# Fitting a minibinder to a bacterial DUF1902 protein

The starting design is a 93-residue minibinder that lays two helices against its target, a bacterial DUF1902 domain-containing protein.

Target: MERIANLHIEKLPEGVYLATSEDIPGLVAQGRTVTETIEIARDVAKKLLETQAERQDQVNLANVSDSFDYPMIVGI

Starting design: SFFDFLKEFQPIFKGFVRTSYKLIKEIFPKPLSLEELIRLMRRENEGYVELLQHPDSEAVKEFKRLFKELQENEGNKEAQVEILRQMIAILLQ

This is the structural model for those sequences.
């Protein structure tokens, strides 16, 4: 089942991006582009959520609505 | 709990990333190629994930200790550069 976690993305000096989430404790990822950073953040989130499930810790994530807007990042 | 560890450790790694990029030119006296920087970032991300899997490891304990030293040496660029090199080494091991 898919759930929603909000990311906070920040561009650091030297052009590196940093992603964090208040919804998934421990989530930090860095990458060269926003797209790469989001991909890495998704991988880190998956591992964190798997580890939390193994330890029987709960993380409350929002459900995906039947209809919603999503900002898509595209490379040009 | 594991949640408590994650809440404690997330800002440590975030602080490491911010500080390391402020001082990246001092950490690596010879400029990194684009390929070398990409490889470094990937390995650091992998190292961070590995540390999260082992919250009681000596590596996690040492990374926390070095971050405390990093904060205690604010304003001392040469000391911070050396501390950051040690923190990078932990992530790359």
């Amino acid at each position: 089942m898919e759930r929603i976690a909000n990311l906070h993305i920040e561009k650091l000096p030297e052009g590196v991006y940093l992603a964090t989430s208040e919804d998934i404790p421990g989530l930090v990822a860095q990458g060269r582009t926003v797209t790469e950073t989001i991909e890495i953040a998704r991988d880190v989130a998956k591992k964190l959520l798997e580890t939390q499930a193994e330890r029987q810790d709960q993380v409350n994530l929002a459900n995906v609505s039947d209809s919603f807007d999503y900002p898509m990042i595209v490379g040009i | 709990s594991f949640f408590d560890f994650l809440k404690e450790f997330q800002p440590i790694f975030k602080g490491f990333v911010r500080t390391s990029y402020k001082l990246i030119k001092e950490i690596f006296p010879k400029p990194l190629s684009l390929e070398e920087l990409i490889r470094l970032m990937r390995r650091e991300n992998e190292g961070y994930v590995e540390l999260l899997q082992h919250p009681d490891s000596e590596a996690v304990k040492e990374f926390k200790r070095l971050f405390k030293e990093l904060q205690e040496n604010e304003g001392n660029k040469e000391a911070q550069v050396e501390i950051l090199r040690q923190m990078i080494a932990i992530l790359l091991q």

The binder's first helix runs from target Gln52 and Asp57, past the loop at target Gly26, and across the strands to target Glu14. Its second helix returns from target Arg32, over target Gln30, to the target's helix. Mutations are always in the binder, and target residues are marked as such. Nothing here is measured: structures and outcomes alike are computed predictions.

Each candidate is compared with the working design, the best so far.

## The central loop and strands

Would Gln10Leu with Leu52Tyr help or hurt the interaction with the target? The pair is predicted to hurt. Originally, Gln10 hydrogen-bonds to the backbone of target Gly26, and Leu52 rests against target Leu48. Leucine cannot make that side-chain bond, and tyrosine may crowd its neighbors, but the candidate cannot be placed reliably on the target, so both explanations remain conjecture.

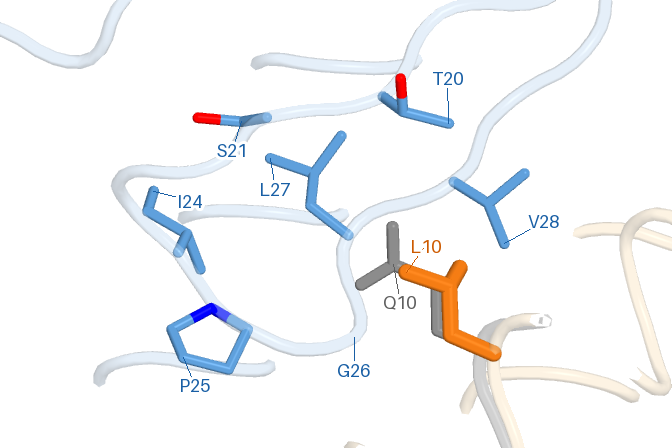
Gln10Leu near target Pro25, Gly26 and Val28, with the old side chain gray, the new one orange and target residues blue. Throughout, dashed lines are the polar contacts of just the one model drawn; some don't hold up in repeat predictions, and the text doesn't count them.

Would Leu52Ile be considered an affinity-maturing change? No, predicted affinity stays flat. Both side chains touch target Leu48, suggesting that this hydrophobic contact accepts either branching pattern.

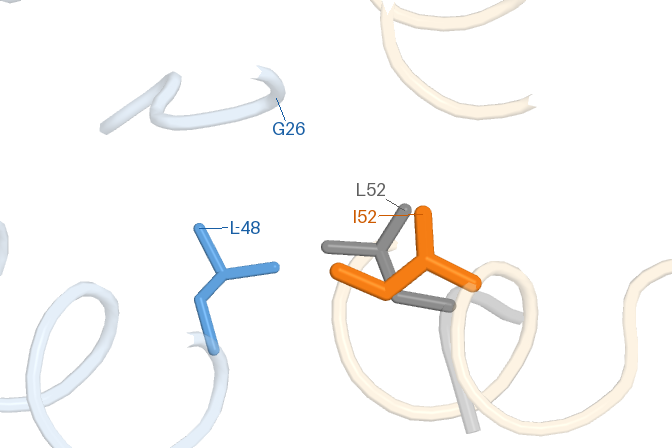
Leu52Ile beside target Gly26 and Leu48.

Is the candidate with Val17Phe and Asn45Ile a stronger binder than the working design? No, it is modelled as weaker, and the starting design stays. Phe17 keeps valine's contacts with target Leu18 and Gln30. Ile45 gives up asparagine's hydrogen bond to the target Gln30 backbone and trades target Ile40 for Ala29. Among other shifts, Gln10 loses its bond to target Gly26. Added bulk may displace the helices, though neither mutation can be blamed alone.

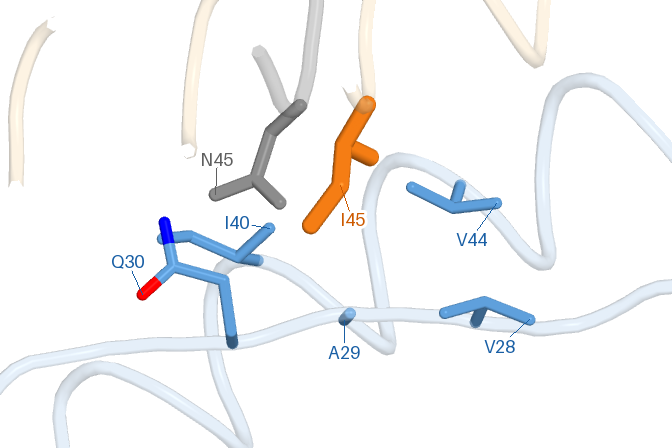
Asn45Ile among target Ala29, Gln30 and Ile40.

## The two ends of the interface

Does Ile38Arg enhance binding to the target? Yes, predicted binding improves, and the mutation is kept. Ile38 touches only target Arg32, whereas arginine also reaches target Glu36. That acidic neighbor may compensate for bringing two positive charges together. The gain comes despite a lost hydrogen bond between binder Gln53 and target Thr51.

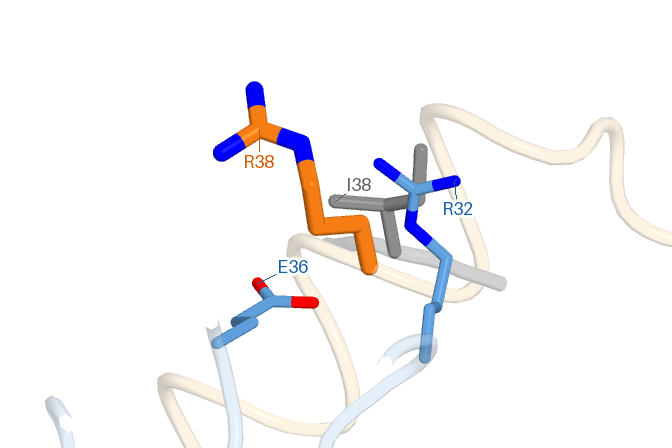
Ile38Arg with target Arg32 and Glu36.

What is the binding outcome of Phe3Ile with Tyr21Ile? A large predicted improvement, and both enter the working design. Ile3 retains target Pro25, Gln52 and Asp57 while releasing target Gln58 and Val59. Target Asp57 gains hydrogen bonds from binder Ser1 and the backbone of Phe2 and Ile3. At the other end, Ile21 adds target Pro13 and Glu14 to tyrosine's contact with target Val16. Removing the rings may let the helix settle closer, but their separate contributions are unknown.

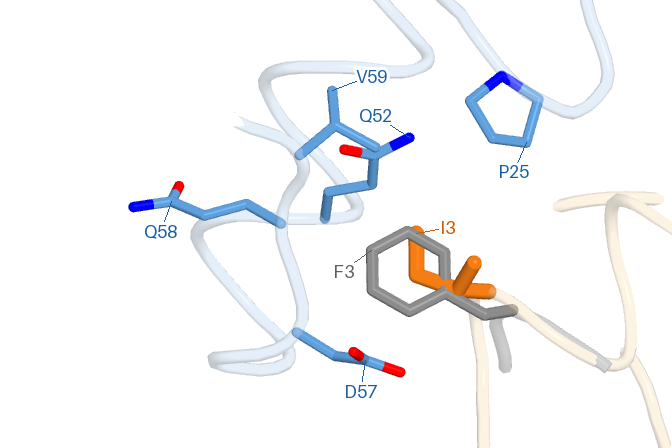
Phe3Ile among target Pro25, Gln52, Asp57 and Val59.

## The strands and their flanking loops

Would Asn45Val help or hurt? It is predicted to help, and it is carried forward. Valine lies against target Gln30, giving up asparagine's bond to that residue's backbone and its contact with target Ile40. The backbone of binder Met41 now bonds to target Gln30, while Leu6 and Leu52 leave target Leu48. A compact nonpolar residue seems to fit here, so the earlier setback with Ile45 may reflect its extra size or the accompanying Phe17.

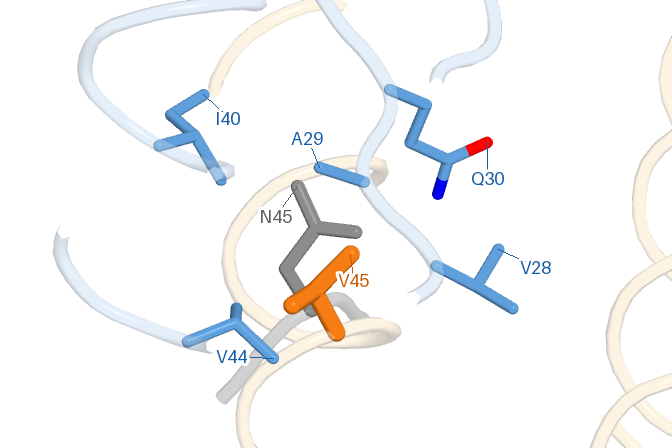
Asn45Val near target Ala29, Gln30 and Ile40.

Would Ile21Ala with Tyr48Leu mature affinity? No, computed affinity holds level. Ala21 keeps target Leu12 and Val16 but loses target Pro13 and Glu14. Leu48 lacks tyrosine's bond to the target Gly26 backbone and only grazes that area. New contacts elsewhere, including a bond from Gln10 to the target Ser21 backbone, may offset these losses.

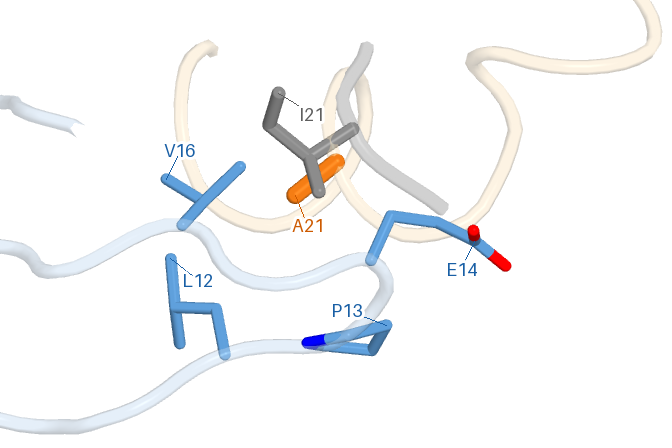
Ile21Ala with target Leu12, Pro13, Glu14 and Val16.

Is the Lys22Arg candidate a stronger binder than the working design? No, the two are predicted to be equivalent. Lys22 has no lasting contact with the target, and arginine merely brushes target Glu14, probably too lightly for the opposite charges to matter.

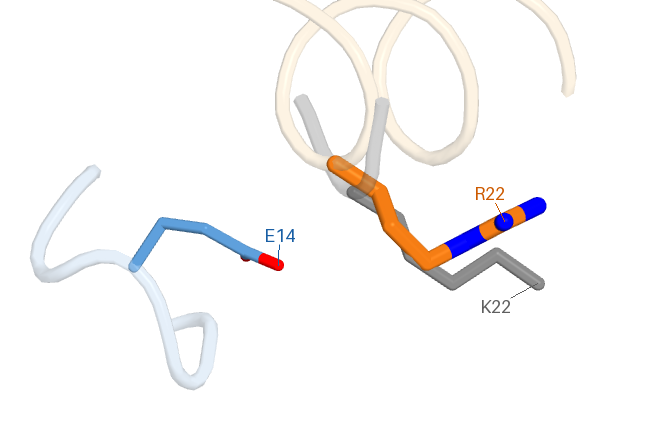
Lys22Arg near target Glu14.

Does Ile3Ala with Ile21Leu enhance binding? No, modelled binding is essentially unaltered. Ala3 loses target Pro25 and Gln52, and the binder's backbone bonds to target Asp57 disappear. Leu21 keeps target Glu14 and Val16 but releases target Leu12 and Pro13. The contacts do not explain why these losses cost so little.

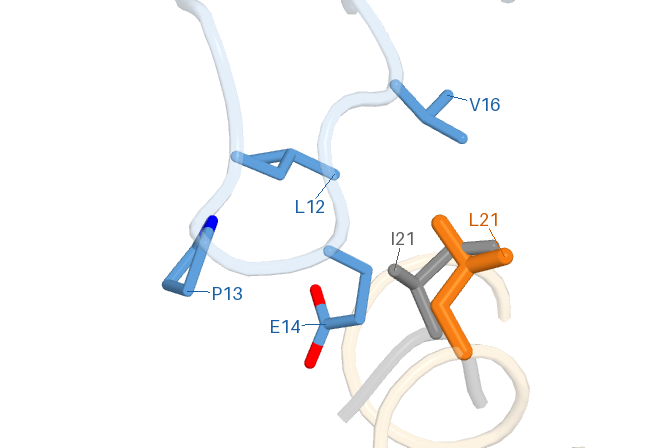
Ile21Leu with target Leu12, Pro13, Glu14 and Val16.

What is the binding outcome of Phe9Met with Leu34Asp? A predicted improvement, so both are kept. Leu34 simply leans on target Arg32, while aspartate forms a salt bridge with it. Position 9 makes no stable target contact with either side chain, yet neighboring Gln10 gains bonds to the backbone of target Ser21 and Leu27. Charge pairing is a plausible cause, but an indirect effect of Met9 cannot be excluded.

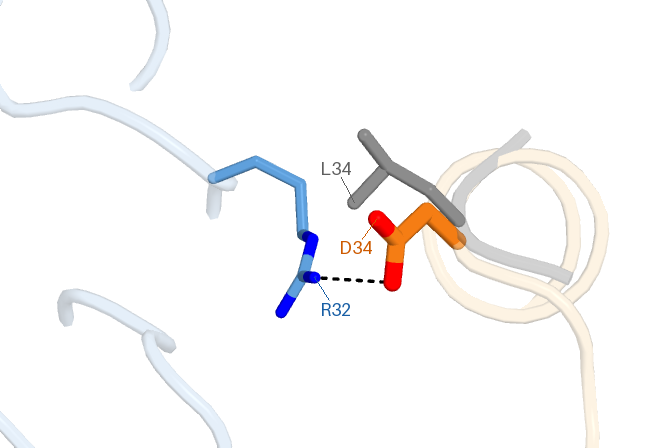
Leu34Asp beside target Arg32.

## Along the first helix and its neighbors

Would Gln10Ser help or hurt the interaction? Neither, really, in the prediction. Glutamine bonds to the backbone of target Ser21, Gly26 and Leu27, while the shorter serine reaches only target Gly26. That bond may be all this position needs to supply.

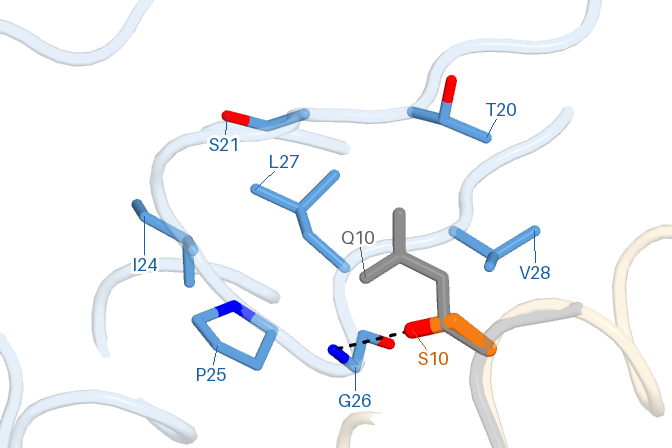
Gln10Ser with target Ser21, Gly26 and Leu27.

Would Ser1Lys count as affinity maturation? No, expected affinity stays flat. Serine scarcely reaches target Asp57. Lysine lies against it without forming a salt bridge, and a contact at a potentially mobile chain end may be worth little.

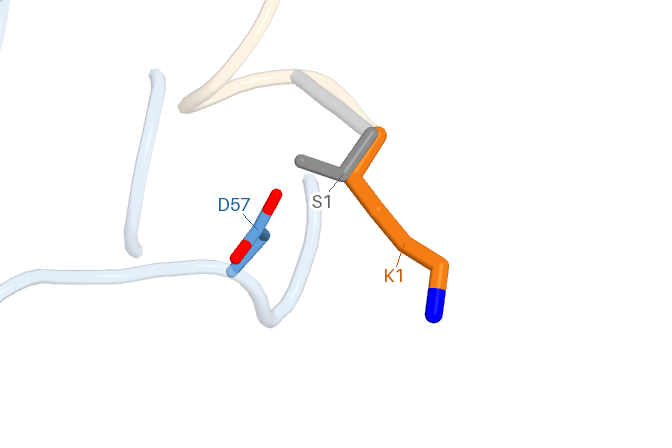
Ser1Lys beside target Asp57.

Is the candidate with Ile21Glu and Met41Leu a stronger binder? No, it is computed to be equivalent. Glu21 preserves isoleucine's contacts and adds hydrogen bonds to the backbone of target Glu14 and Gly15. The cost of drawing a charged group out of water may cancel their benefit. Leu41 reproduces methionine's contacts with target Val16, Gln30, Gly31 and Arg32.

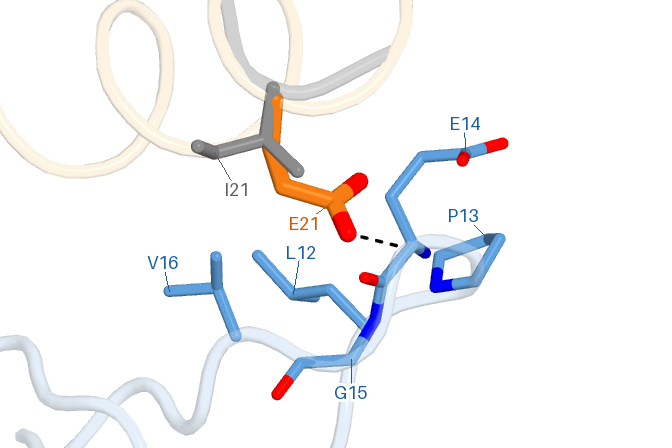
Ile21Glu with target Leu12 through Val16.

Does Lys25Arg enhance binding? No, predicted binding is about the same. Both residues form a salt bridge with target Glu14, so arginine's broader charged group appears to offer nothing extra.

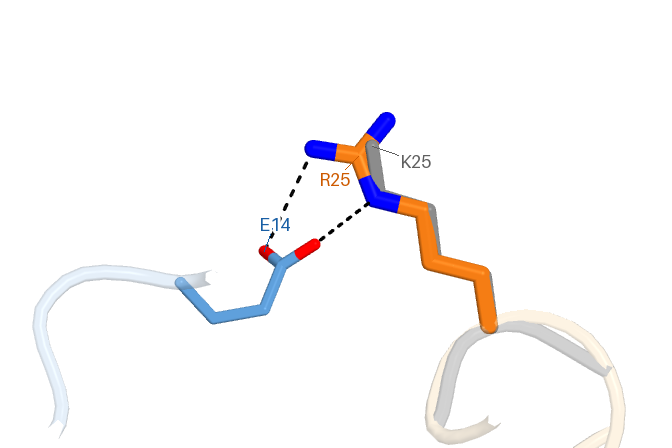
Lys25Arg beside target Glu14.

What is the binding outcome of Lys14Ser? No meaningful shift is predicted. Lysine stretches over target Leu18 and Thr20, whereas serine touches target Val28, and binder Ile21 regains target Glu14. The long side chain seems dispensable here.

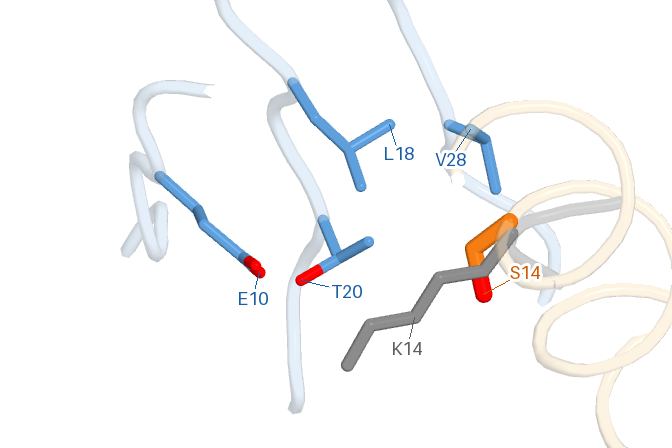
Lys14Ser among target Leu18, Thr20 and Val28.

Would Ile21Gln with Glu44Phe help or hurt? Neither, according to the prediction. Phe44 gives up glutamate's hydrogen bond to target Gln30 and hardly meets it, but Gln21 makes its own bond there while still touching target Leu12 and Val16. The exchange may balance out. The salt bridges of binder Lys25 and Asp34 also vanish, which cautions against treating either as essential.

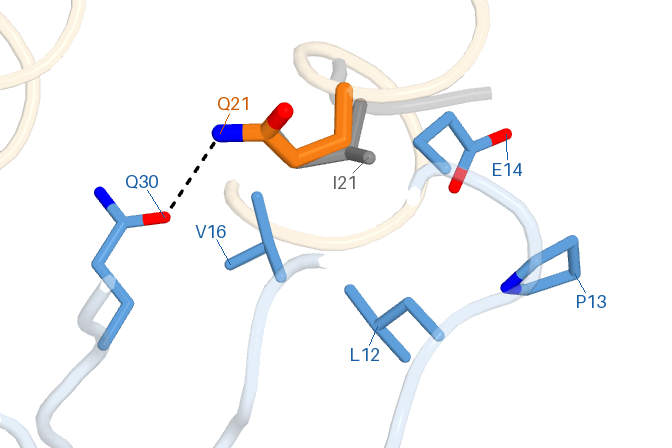
Ile21Gln with target Leu12, Glu14, Val16 and Gln30.

Would Lys7Met be an affinity-maturing change? No, modelled affinity stays level. Both side chains rest on target Pro25, a contact that probably uses their length rather than a charge.

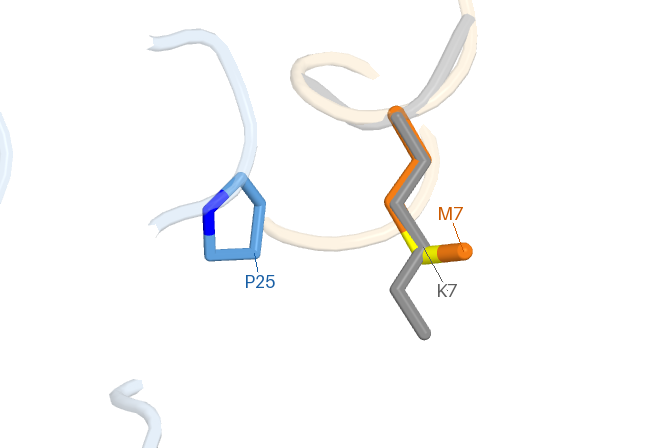
Lys7Met beside target Pro25.

Is the Ser1His candidate a stronger binder than the working design? No, it is predicted to be equivalent. Like serine, histidine only skims target Asp57. Nearby, Ile3 exchanges target Gln52 for Val59, apparently an even trade.

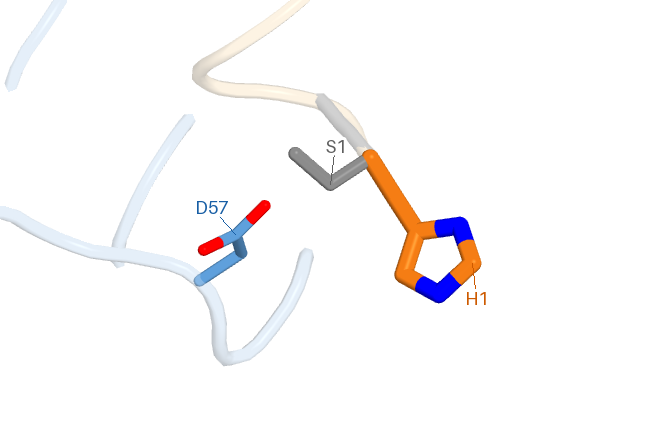
Ser1His near target Asp57.

## The whole interface

The best design carries Phe3Ile, Phe9Met, Tyr21Ile, Leu34Asp, Ile38Arg and Asn45Val. It is predicted to bind far better than the start, and its interface is modelled with confidence.

Final design: SFIDFLKEMQPIFKGFVRTSIKLIKEIFPKPLSDEELRRLMRREVEGYVELLQHPDSEAVKEFKRLFKELQENEGNKEAQVEILRQMIAILLQ

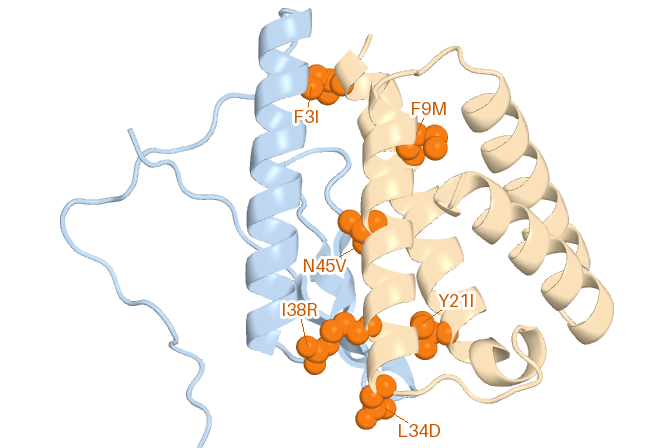
The final complex, with the target pale blue, the binder pale orange and side chains that differ from the start as orange spheres.

On the first helix, the predictions favor isoleucine over aromatic rings at binder positions 3 and 21, taken as a pair, facing target Pro25 and Asp57 at one end and target Val16 at the other. Alanine at 3 and several nonaromatic residues at 21 are tolerated in combinations. Between them, position 10 appears to suit a polar side chain that bonds to the target Gly26 backbone.

On the second helix, they favor a compact valine at 45 against target Gln30, with methionine or leucine at 41 covering the same strand. Complementary charges suit the edge: Arg38 ends up in a salt bridge with target Glu36, and Asp34, favored together with Met9, pairs with target Arg32.

The predictions argue against combining Leu10 with Tyr52, or Phe17 with Ile45, both of which add bulk and remove a hydrogen-bonding amide near the center. They offer little reward for the mutations tried at positions 1, 7, 14, 22 and 25.